The target is the putative HTH-type transcriptional regulator YdfH from Moorella, or possibly one domain of it.

Target sequence: METLRGLDVIQPVMGQKVYEQIKEAIINNTIKPGTMIQERILAEKLGVSRTPVREALRRLNSEGLIELIPGKGATVTKITIEDIREIMQVREPLECLAVKLAAERIQPQDIKYLEEMIANWDKEINCTDPAQINFQSLSTKDIAFHEYIVEIAGNKRLASILNMLRDQIRRITFLTQDNKNRIETSFPQHLKILEALKQRDPAAAEENMRQHMQSIKEYYYDWFGFKEANL

Starting minibinder sequence: GDDDDDEEDDAEYEAKTQKLLNEFREELAKVRRRGSDDEAEEIEEVAEKYAEKNEELLEEFPGVSEEVASALAIAVGIAIIIAEDEAQ

Co-folded model of the target and the binder:
Amino acid sequence: METLRGLDVIQPVMGQKVYEQIKEAIINNTIKPGTMIQERILAEKLGVSRTPVREALRRLNSEGLIELIPGKGATVTKITIEDIREIMQVREPLECLAVKLAAERIQPQDIKYLEEMIANWDKEINCTDPAQINFQSLSTKDIAFHEYIVEIAGNKRLASILNMLRDQIRRITFLTQDNKNRIETSFPQHLKILEALKQRDPAAAEENMRQHMQSIKEYYYDWFGFKEANL
Amino acid sequence: GDDDDDEEDDAEYEAKTQKLLNEFREELAKVRRRGSDDEAEEIEEVAEKYAEKNEELLEEFPGVSEEVASALAIAVGIAIIIAEDEAQ
Repeated sequence: METLRGLDVIQPVMGQKVYEQIKEAIINNTIKPGTMIQERILAEKLGVSRTPVREALRRLNSEGLIELIPGKGATVTKITIEDIREIMQVREPLECLAVKLAAERIQPQDIKYLEEMIANWDKEINCTDPAQINFQSLSTKDIAFHEYIVEIAGNKRLASILNMLRDQIRRITFLTQDNKNRIETSFPQHLKILEALKQRDPAAAEENMRQHMQSIKEYYYDWFGFKEANL
Repeated sequence: GDDDDDEEDDAEYEAKTQKLLNEFREELAKVRRRGSDDEAEEIEEVAEKYAEKNEELLEEFPGVSEEVASALAIAVGIAIIIAEDEAQ
């Protein structure tokens, strides 16, 4: 009993790394929705005890990324059209509130930072061979743009509520930003939002964000409809 | 010591590991977007490539413990397991 506790210090570090790597694999869709993760097999193949794997799976379950299967392991949760509808129903008004507040609070250094984000995005789209576009990087930048606006908004409750949806928003973003045409559609929408923020115009910022959120929702419905029709 | 401080070596190892991990994730994402009939085999090939890079990095930093050094190895292992399951 006590001898194993010296190893327990090493096990928590390993458990955190197992958790992080499974989570990122789910978020970036390396592990497909619906995939079975067997606790015993994962522990065996990674050369670790089952304890850190079990703890990682419990954390992932509490975060809604997997569903535990008693005695067996877990399945990665699926993203349904209903999930998208519910997420967007909550996300849209909160992102609109965030950008409204950000328009009242934005500082010159915030404007410069957002301009840099957009310039780097533009450079990637226009200077990269379409076959070499790094859609993971573009998705990361898209997410970062919205999250920085929430940060400028400075409403901790707003940030906390959006953070509860963060993992599912990231999963959907990484899954669906898979072609240049979608990026070219969304880029001018981000520019319109930044322009309203630079003018410190809360009403224009809100309307531009609302239009952007509607565009995203329509794209997600089309994307999921197209995928199901071609299975 | 001079430039052989364990903290500096750990930080350099972690930076190089994070760079390799980011590259690994992007290569896997490209395989998933292609969605070829050989997807599982392609995932395994990418995973083997980065397993080798991880071994080379560990040889460069022999003072780093395997428990601390595991992030890329775990990510690679997960990808291999998933590819085997998907190959059925």

The structures and binding effects described here were all computed, not measured.

## Mutant 1: positions 67 and 86

Aspartate in place of the binder's Glu67, together with arginine in place of Glu86, was predicted to impair binding severely. Glu67, in a loop, had hydrogen-bonded through its backbone to the target's Lys17, while Glu86 in helix 3 only grazed the target's Lys32 and Thr35. The mutant could not be placed reliably on the target. Arginine near Lys32 may have brought charge repulsion, but the two effects could not be separated.

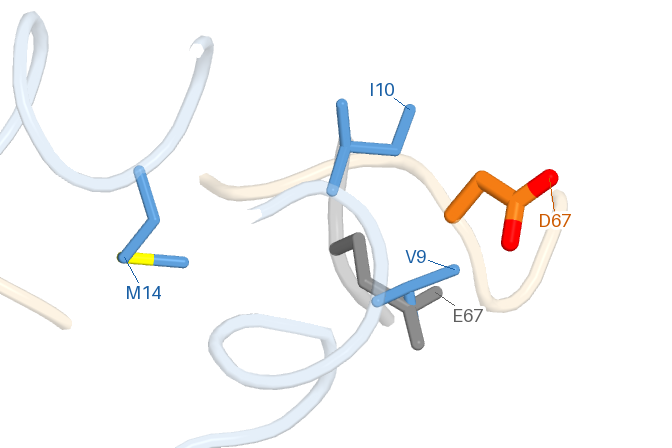
Aspartate (orange) in place of Glu67 (gray), with the target's Val9, Ile10 and Met14 in blue. Throughout, dashed lines are the polar contacts of just the one model drawn; the text goes by what most predictions agree on, which may be fewer bonds.

## Mutant 2: position 78

With serine in place of Ile78, computed binding went down sharply. The isoleucine, in helix 3, had rested against the target's Gln21 and Ile22. Serine is small and polar, so it probably could not cover that surface, and no dependable binding arrangement emerged.

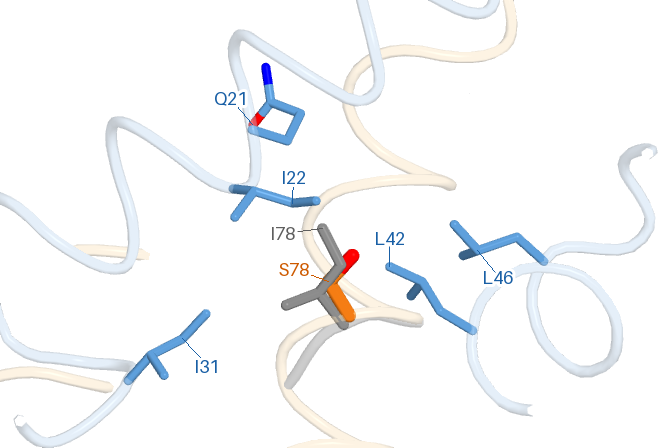
Serine in place of Ile78, overlaid on the earlier pose, with the target's Gln21, Ile22 and Ile31.

## Mutant 3: position 28

Proline in place of Leu28 was computed to be highly unfavorable. The leucine had leaned on the target's Thr30 from helix 1, and without it the complex became uncertain. Proline lacks the backbone NH that a helix needs, so it may have distorted the helix as well as removing that contact.

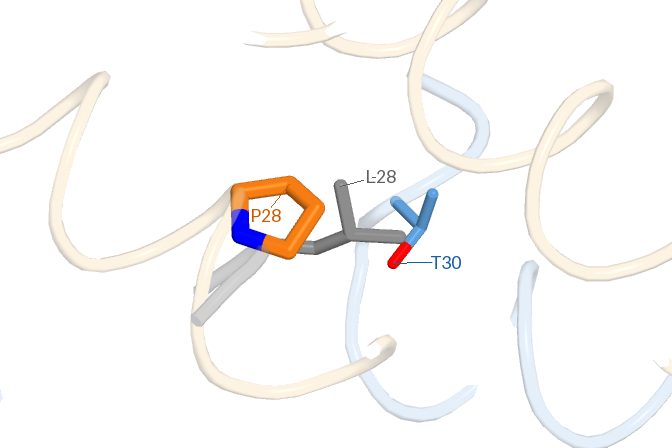
Proline in place of Leu28, overlaid on the earlier pose, with the target's Thr30.

## Mutant 4: position 86

Tryptophan in place of Glu86 ranked far below the running best, still the starting design, and gave no well-defined complex. The glutamate's faint contacts with the target's Lys32 and Thr35 hardly explained so large a loss. Both tryptophan and the earlier arginine removed a negative charge near that lysine and added bulk, either of which might have mattered.

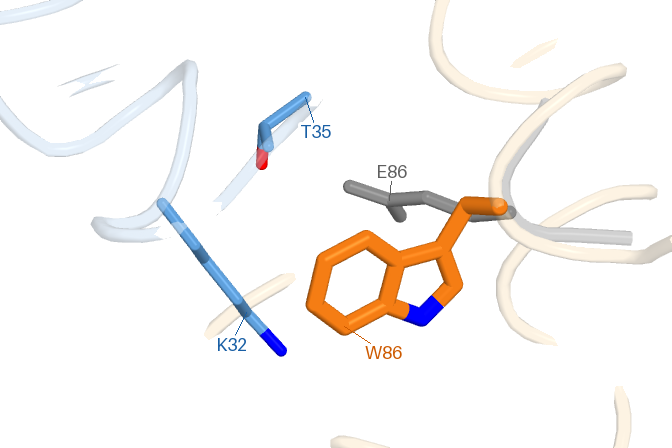
Tryptophan in place of Glu86, with the target's Lys32 and Thr35.

## Mutant 5: position 81

Valine in place of Ile81 was predicted to improve binding greatly, and this mutant became the running best. From helix 3, isoleucine had contacted the target's Leu42 and Lys45; valine kept both and also reached Ile41. The binder's Ile80 settled against Lys45 too, although Glu67 lost its backbone hydrogen bond to the target's Lys17. Shortening the side chain by one carbon may have let the helix sit closer while keeping the contact hydrophobic.

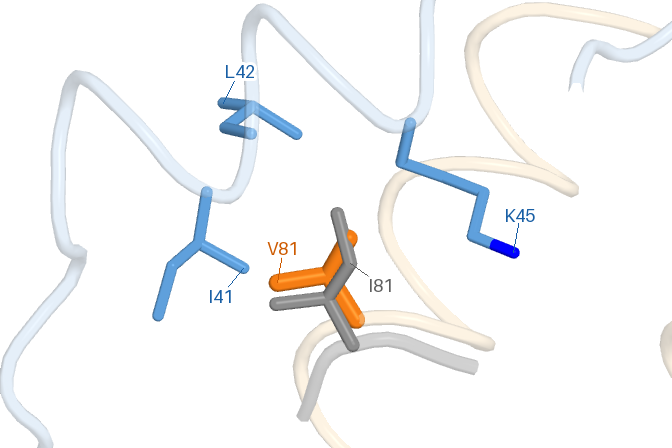
Valine in place of Ile81, with the target's Ile41, Leu42 and Lys45.

## Mutant 6: position 33

Computed binding went up with isoleucine in place of Arg33, and the replacement joined Val81 in the running best. Both side chains lay against the target's Phe135 and Asp178 from helix 1, and the binder's Glu26 now gained a hydrogen bond to the target's Asn134. Arginine had formed no salt bridge with Asp178, so its charge perhaps contributed little, whereas a compact hydrophobic group plausibly suited the phenylalanine ring.

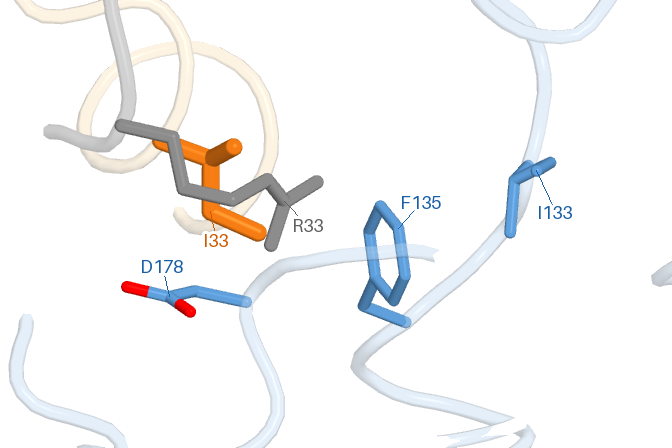
Isoleucine in place of Arg33, with the target's Ile133, Phe135 and Asp178.

## Mutant 7: position 77

Glutamine in place of Gly77 was expected to hurt binding and was not kept. Glycine, in helix 3, had scarcely met the target's Lys45 and Leu46, whereas glutamine pressed against both. Added contact was no guarantee of a better fit: the side chain may have crowded a spot where the helix needed to approach closely.

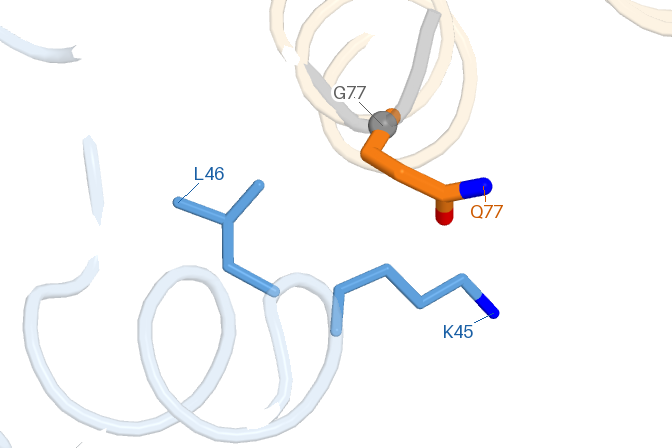
Glutamine in place of Gly77, with the target's Lys45 and Leu46.

## Mutant 8: position 70

Glutamate in place of Ser70 ranked much lower than the running best. The serine, in the loop before helix 3, had brushed the target's Lys17. Glutamate lay against the target's Met14 and made no salt bridge with the lysine. A longer, charged side chain beside a hydrophobic methionine was probably a poor match.

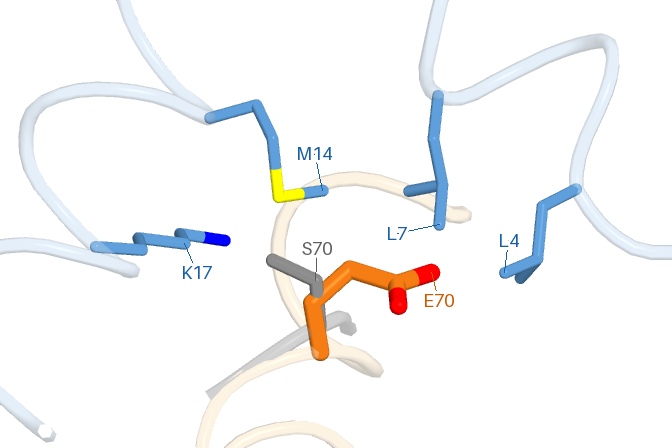
Glutamate in place of Ser70, with the target's Leu4, Leu7, Met14 and Lys17.

## Mutant 9: positions 70 and 77

Combining leucine in place of Ser70 with glutamate in place of Gly77 was computed to be strongly unfavorable. Two small residues with only light contacts, to the target's Lys17 and to its Lys45 and Leu46 respectively, had been enlarged, and the binder's placement became unreliable. Crowding would fit the earlier results at both positions, though neither replacement could be blamed individually.

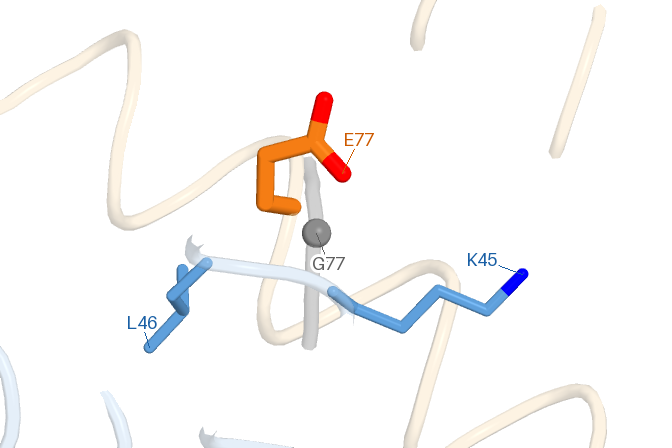
Glutamate in place of Gly77, with the target's Lys45 and Leu46.

## Mutant 10: position 26

Glutamine in place of Glu26 left computed binding essentially unchanged, and the running best kept its glutamate. Either residue, in helix 1, touched and hydrogen-bonded to the target's Asn134. At the target's Gln136, packing gave way to a hydrogen bond involving backbone. With these neutral partners, hydrogen bonding seemed to matter more than charge.

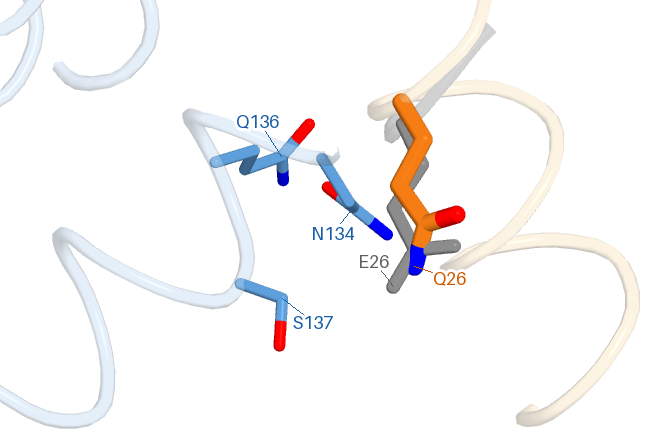
Glutamine in place of Glu26, with the target's Asn134, Gln136 and Ser137.

## Mutant 11: positions 21 and 67

Histidine in place of Leu21, with leucine in place of Glu67, was expected to hurt binding badly. The binder's Leu21, in helix 1, had made only glancing contact with the target's Gln21. In the running best, Glu67 lay against the target's Val9 and Val13 and again had its backbone hydrogen bond to Lys17. The mutant yielded no trustworthy complex, and the old contacts did not reveal which replacement was responsible.

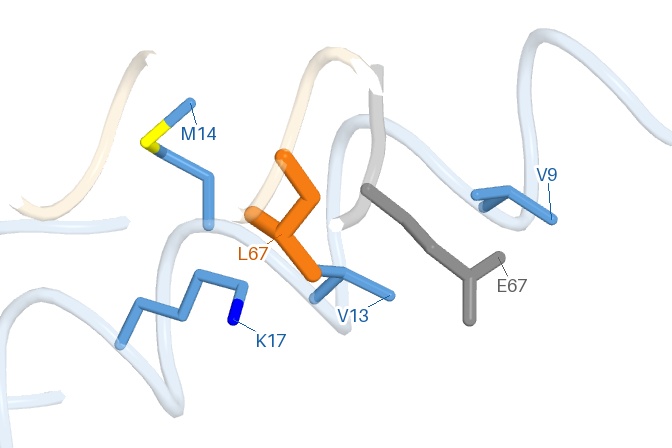
Leucine in place of Glu67, overlaid on the earlier pose, with the target's Val9, Val13, Met14 and Lys17.

## Mutant 12: positions 29 and 81

Computed binding went down steeply with aspartate in place of Ala29 and isoleucine in place of Val81, and the binder had no settled position. Ala29, in helix 1, had only just reached the target's Gln136, while Val81 had fitted against its Ile41, Leu42 and Lys45. Restoring isoleucine reversed an earlier large gain and likely contributed, leaving the aspartate's own effect unknown.

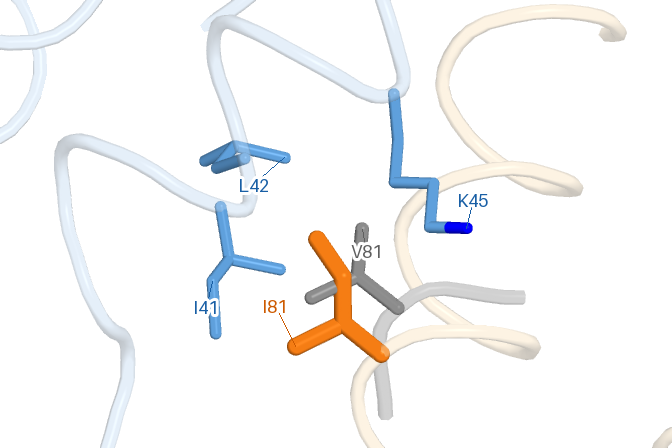
Isoleucine in place of Val81, with the target's Ile41, Leu42 and Lys45.

## Mutant 13: position 33

Alanine in place of Ile33 was predicted to impair binding greatly. Where isoleucine had met the target's Phe135 and Asp178, alanine held no lasting contact. The binder's Glu26 also lost its packing with the target's Gln136, and the binder's Arg32 lost a hydrogen bond to the backbone of the target's Asn29. A methyl group was apparently too short to anchor this part of helix 1.

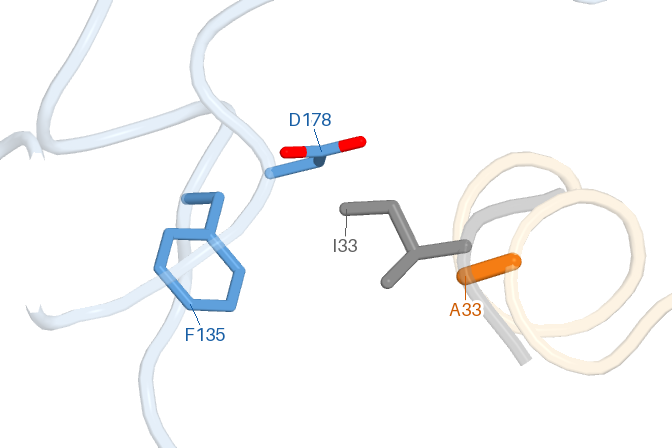
Alanine in place of Ile33, with the target's Phe135 and Asp178.

## Mutant 14: positions 25 and 71

Tyrosine in place of Arg25, paired with proline in place of Ala71, was computed to be favorable, and both were carried into the running best. In helix 1, tyrosine preserved arginine's hydrogen bond to the target's Gln21 and its contact with Glu24, and added packing against Asn28. Proline nestled against the target's Gln21, which alanine had merely skimmed, while the binder's Ile74 lost contact with the target's Val18. Position 71 begins helix 3, where proline is more easily tolerated than within a helix. Either replacement, or both, could have supplied the gain.

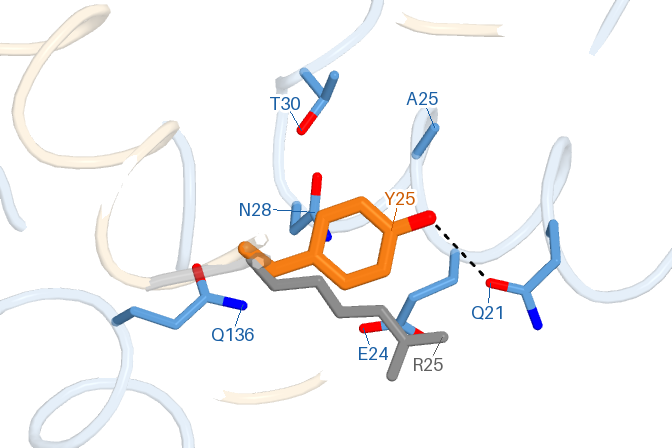
Tyrosine in place of Arg25, with the target's Gln21, Glu24, Ala25 and Asn28.

## Mutant 15: position 21

Isoleucine in place of Leu21 ranked about level with the running best and was not adopted. Both side chains only grazed the target's Gln21, although the binder's Tyr25 picked up contact with the target's Ala25. Exchanging similar hydrophobic residues at this marginal site seemed to matter little.

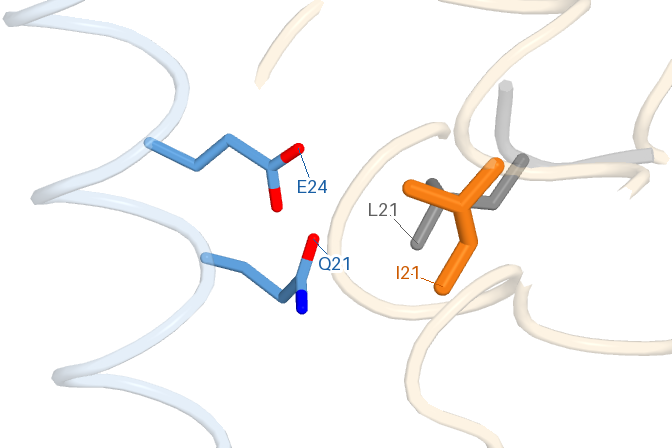
Isoleucine in place of Leu21, with the target's Gln21 and Glu24.

## Mutant 16: positions 33 and 80

Tryptophan in place of both Ile33 and Ile80 was expected to hurt binding substantially. Trp33 stayed against the target's Phe135 and hydrogen-bonded to the backbone of Asp178, while Trp80 kept the target's Lys45 and added Glu2. The binder's Ala29 and Ile74 gained contact with the target's Gln136 and Val18, respectively. However, Tyr25 lost the target's Asn28, and Glu26 lost both its hydrogen bond to the target's Asn134 and its packing with Gln136. One or both bulky rings may have shifted helix 1.

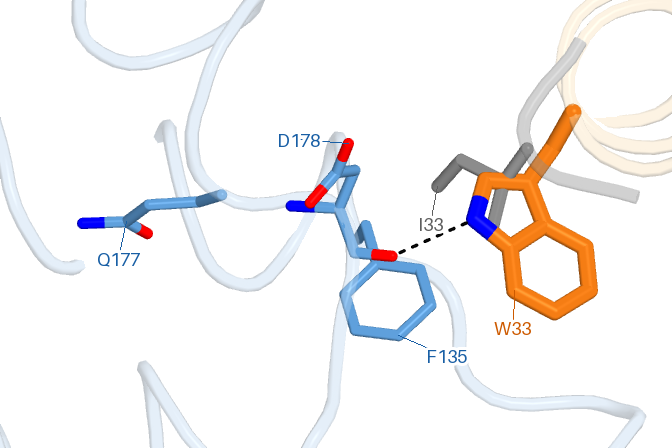
Tryptophan in place of Ile33, with the target's Phe135, Gln177 and Asp178.

## Mutant 17: position 33

With glutamate in place of Ile33, the mutant ranked far lower. Isoleucine's packing against the target's Phe135 and Asp178 dwindled to a faint touch on Phe135. The binder's Glu26 and Leu28 came away from the target's Gln136 and Thr30, respectively, although Ile74 regained the target's Val18. A carboxylate probably suited neither the aromatic ring nor the like-charged aspartate.

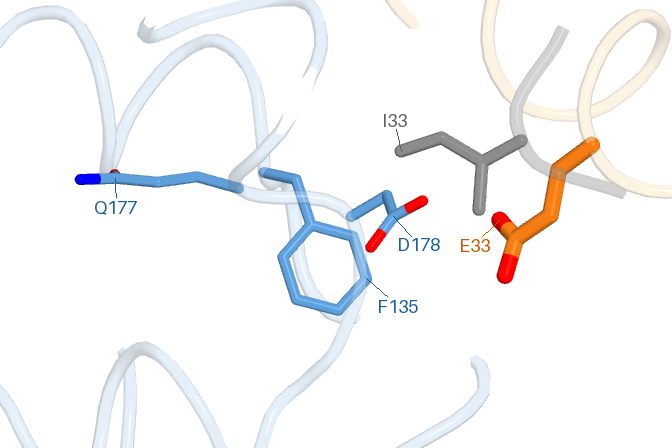
Glutamate in place of Ile33, with the target's Phe135, Gln177 and Asp178.

## The overall best design

Mutant 14, carrying Tyr25, Ile33, Pro71 and Val81, ranked highest, far above the starting design, and its interface was predicted with confidence.

Its sequence: GDDDDDEEDDAEYEAKTQKLLNEFYEELAKVRIRGSDDEAEEIEEVAEKYAEKNEELLEEFPGVSEEVASPLAIAVGIAIVIAEDEAQ

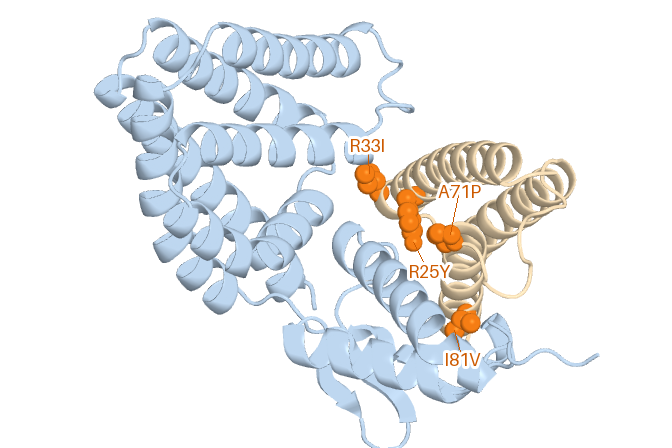
The whole final complex, with the target pale blue, the binder pale orange and side chains that differ from the start as orange spheres.

The predictions favored a closely fitted hydrophobic face on the binder's helix 3. Ile74, Ile78, Ile80, Val81 and Ile82 together covered the target's Lys17, Gln21, Ile22, Ile31, Ile41, Leu42, Lys45 and Leu46. Valine was preferred to isoleucine at 81, isoleucine to serine at 78, and the small Ser70 and Gly77 to the larger residues tried.

On helix 1, they favored a medium-sized hydrophobic side chain at 33 against the target's Phe135, a hydrogen-bonding glutamate or glutamine at 26 beside the target's Asn134, and leucine at 28 against the target's Thr30. Tyr25 and Pro71, both meeting the target's Gln21, were supported only as a pair. The binder's Lys30, Arg32 and Glu39 made polar contacts with the target's Gln132, Thr30 backbone and Lys32, respectively, but were never varied.

The predictions argued against proline at 28, alanine or glutamate at 33, tryptophan at 86, and added bulk at 70 or 77, even where it created new contacts.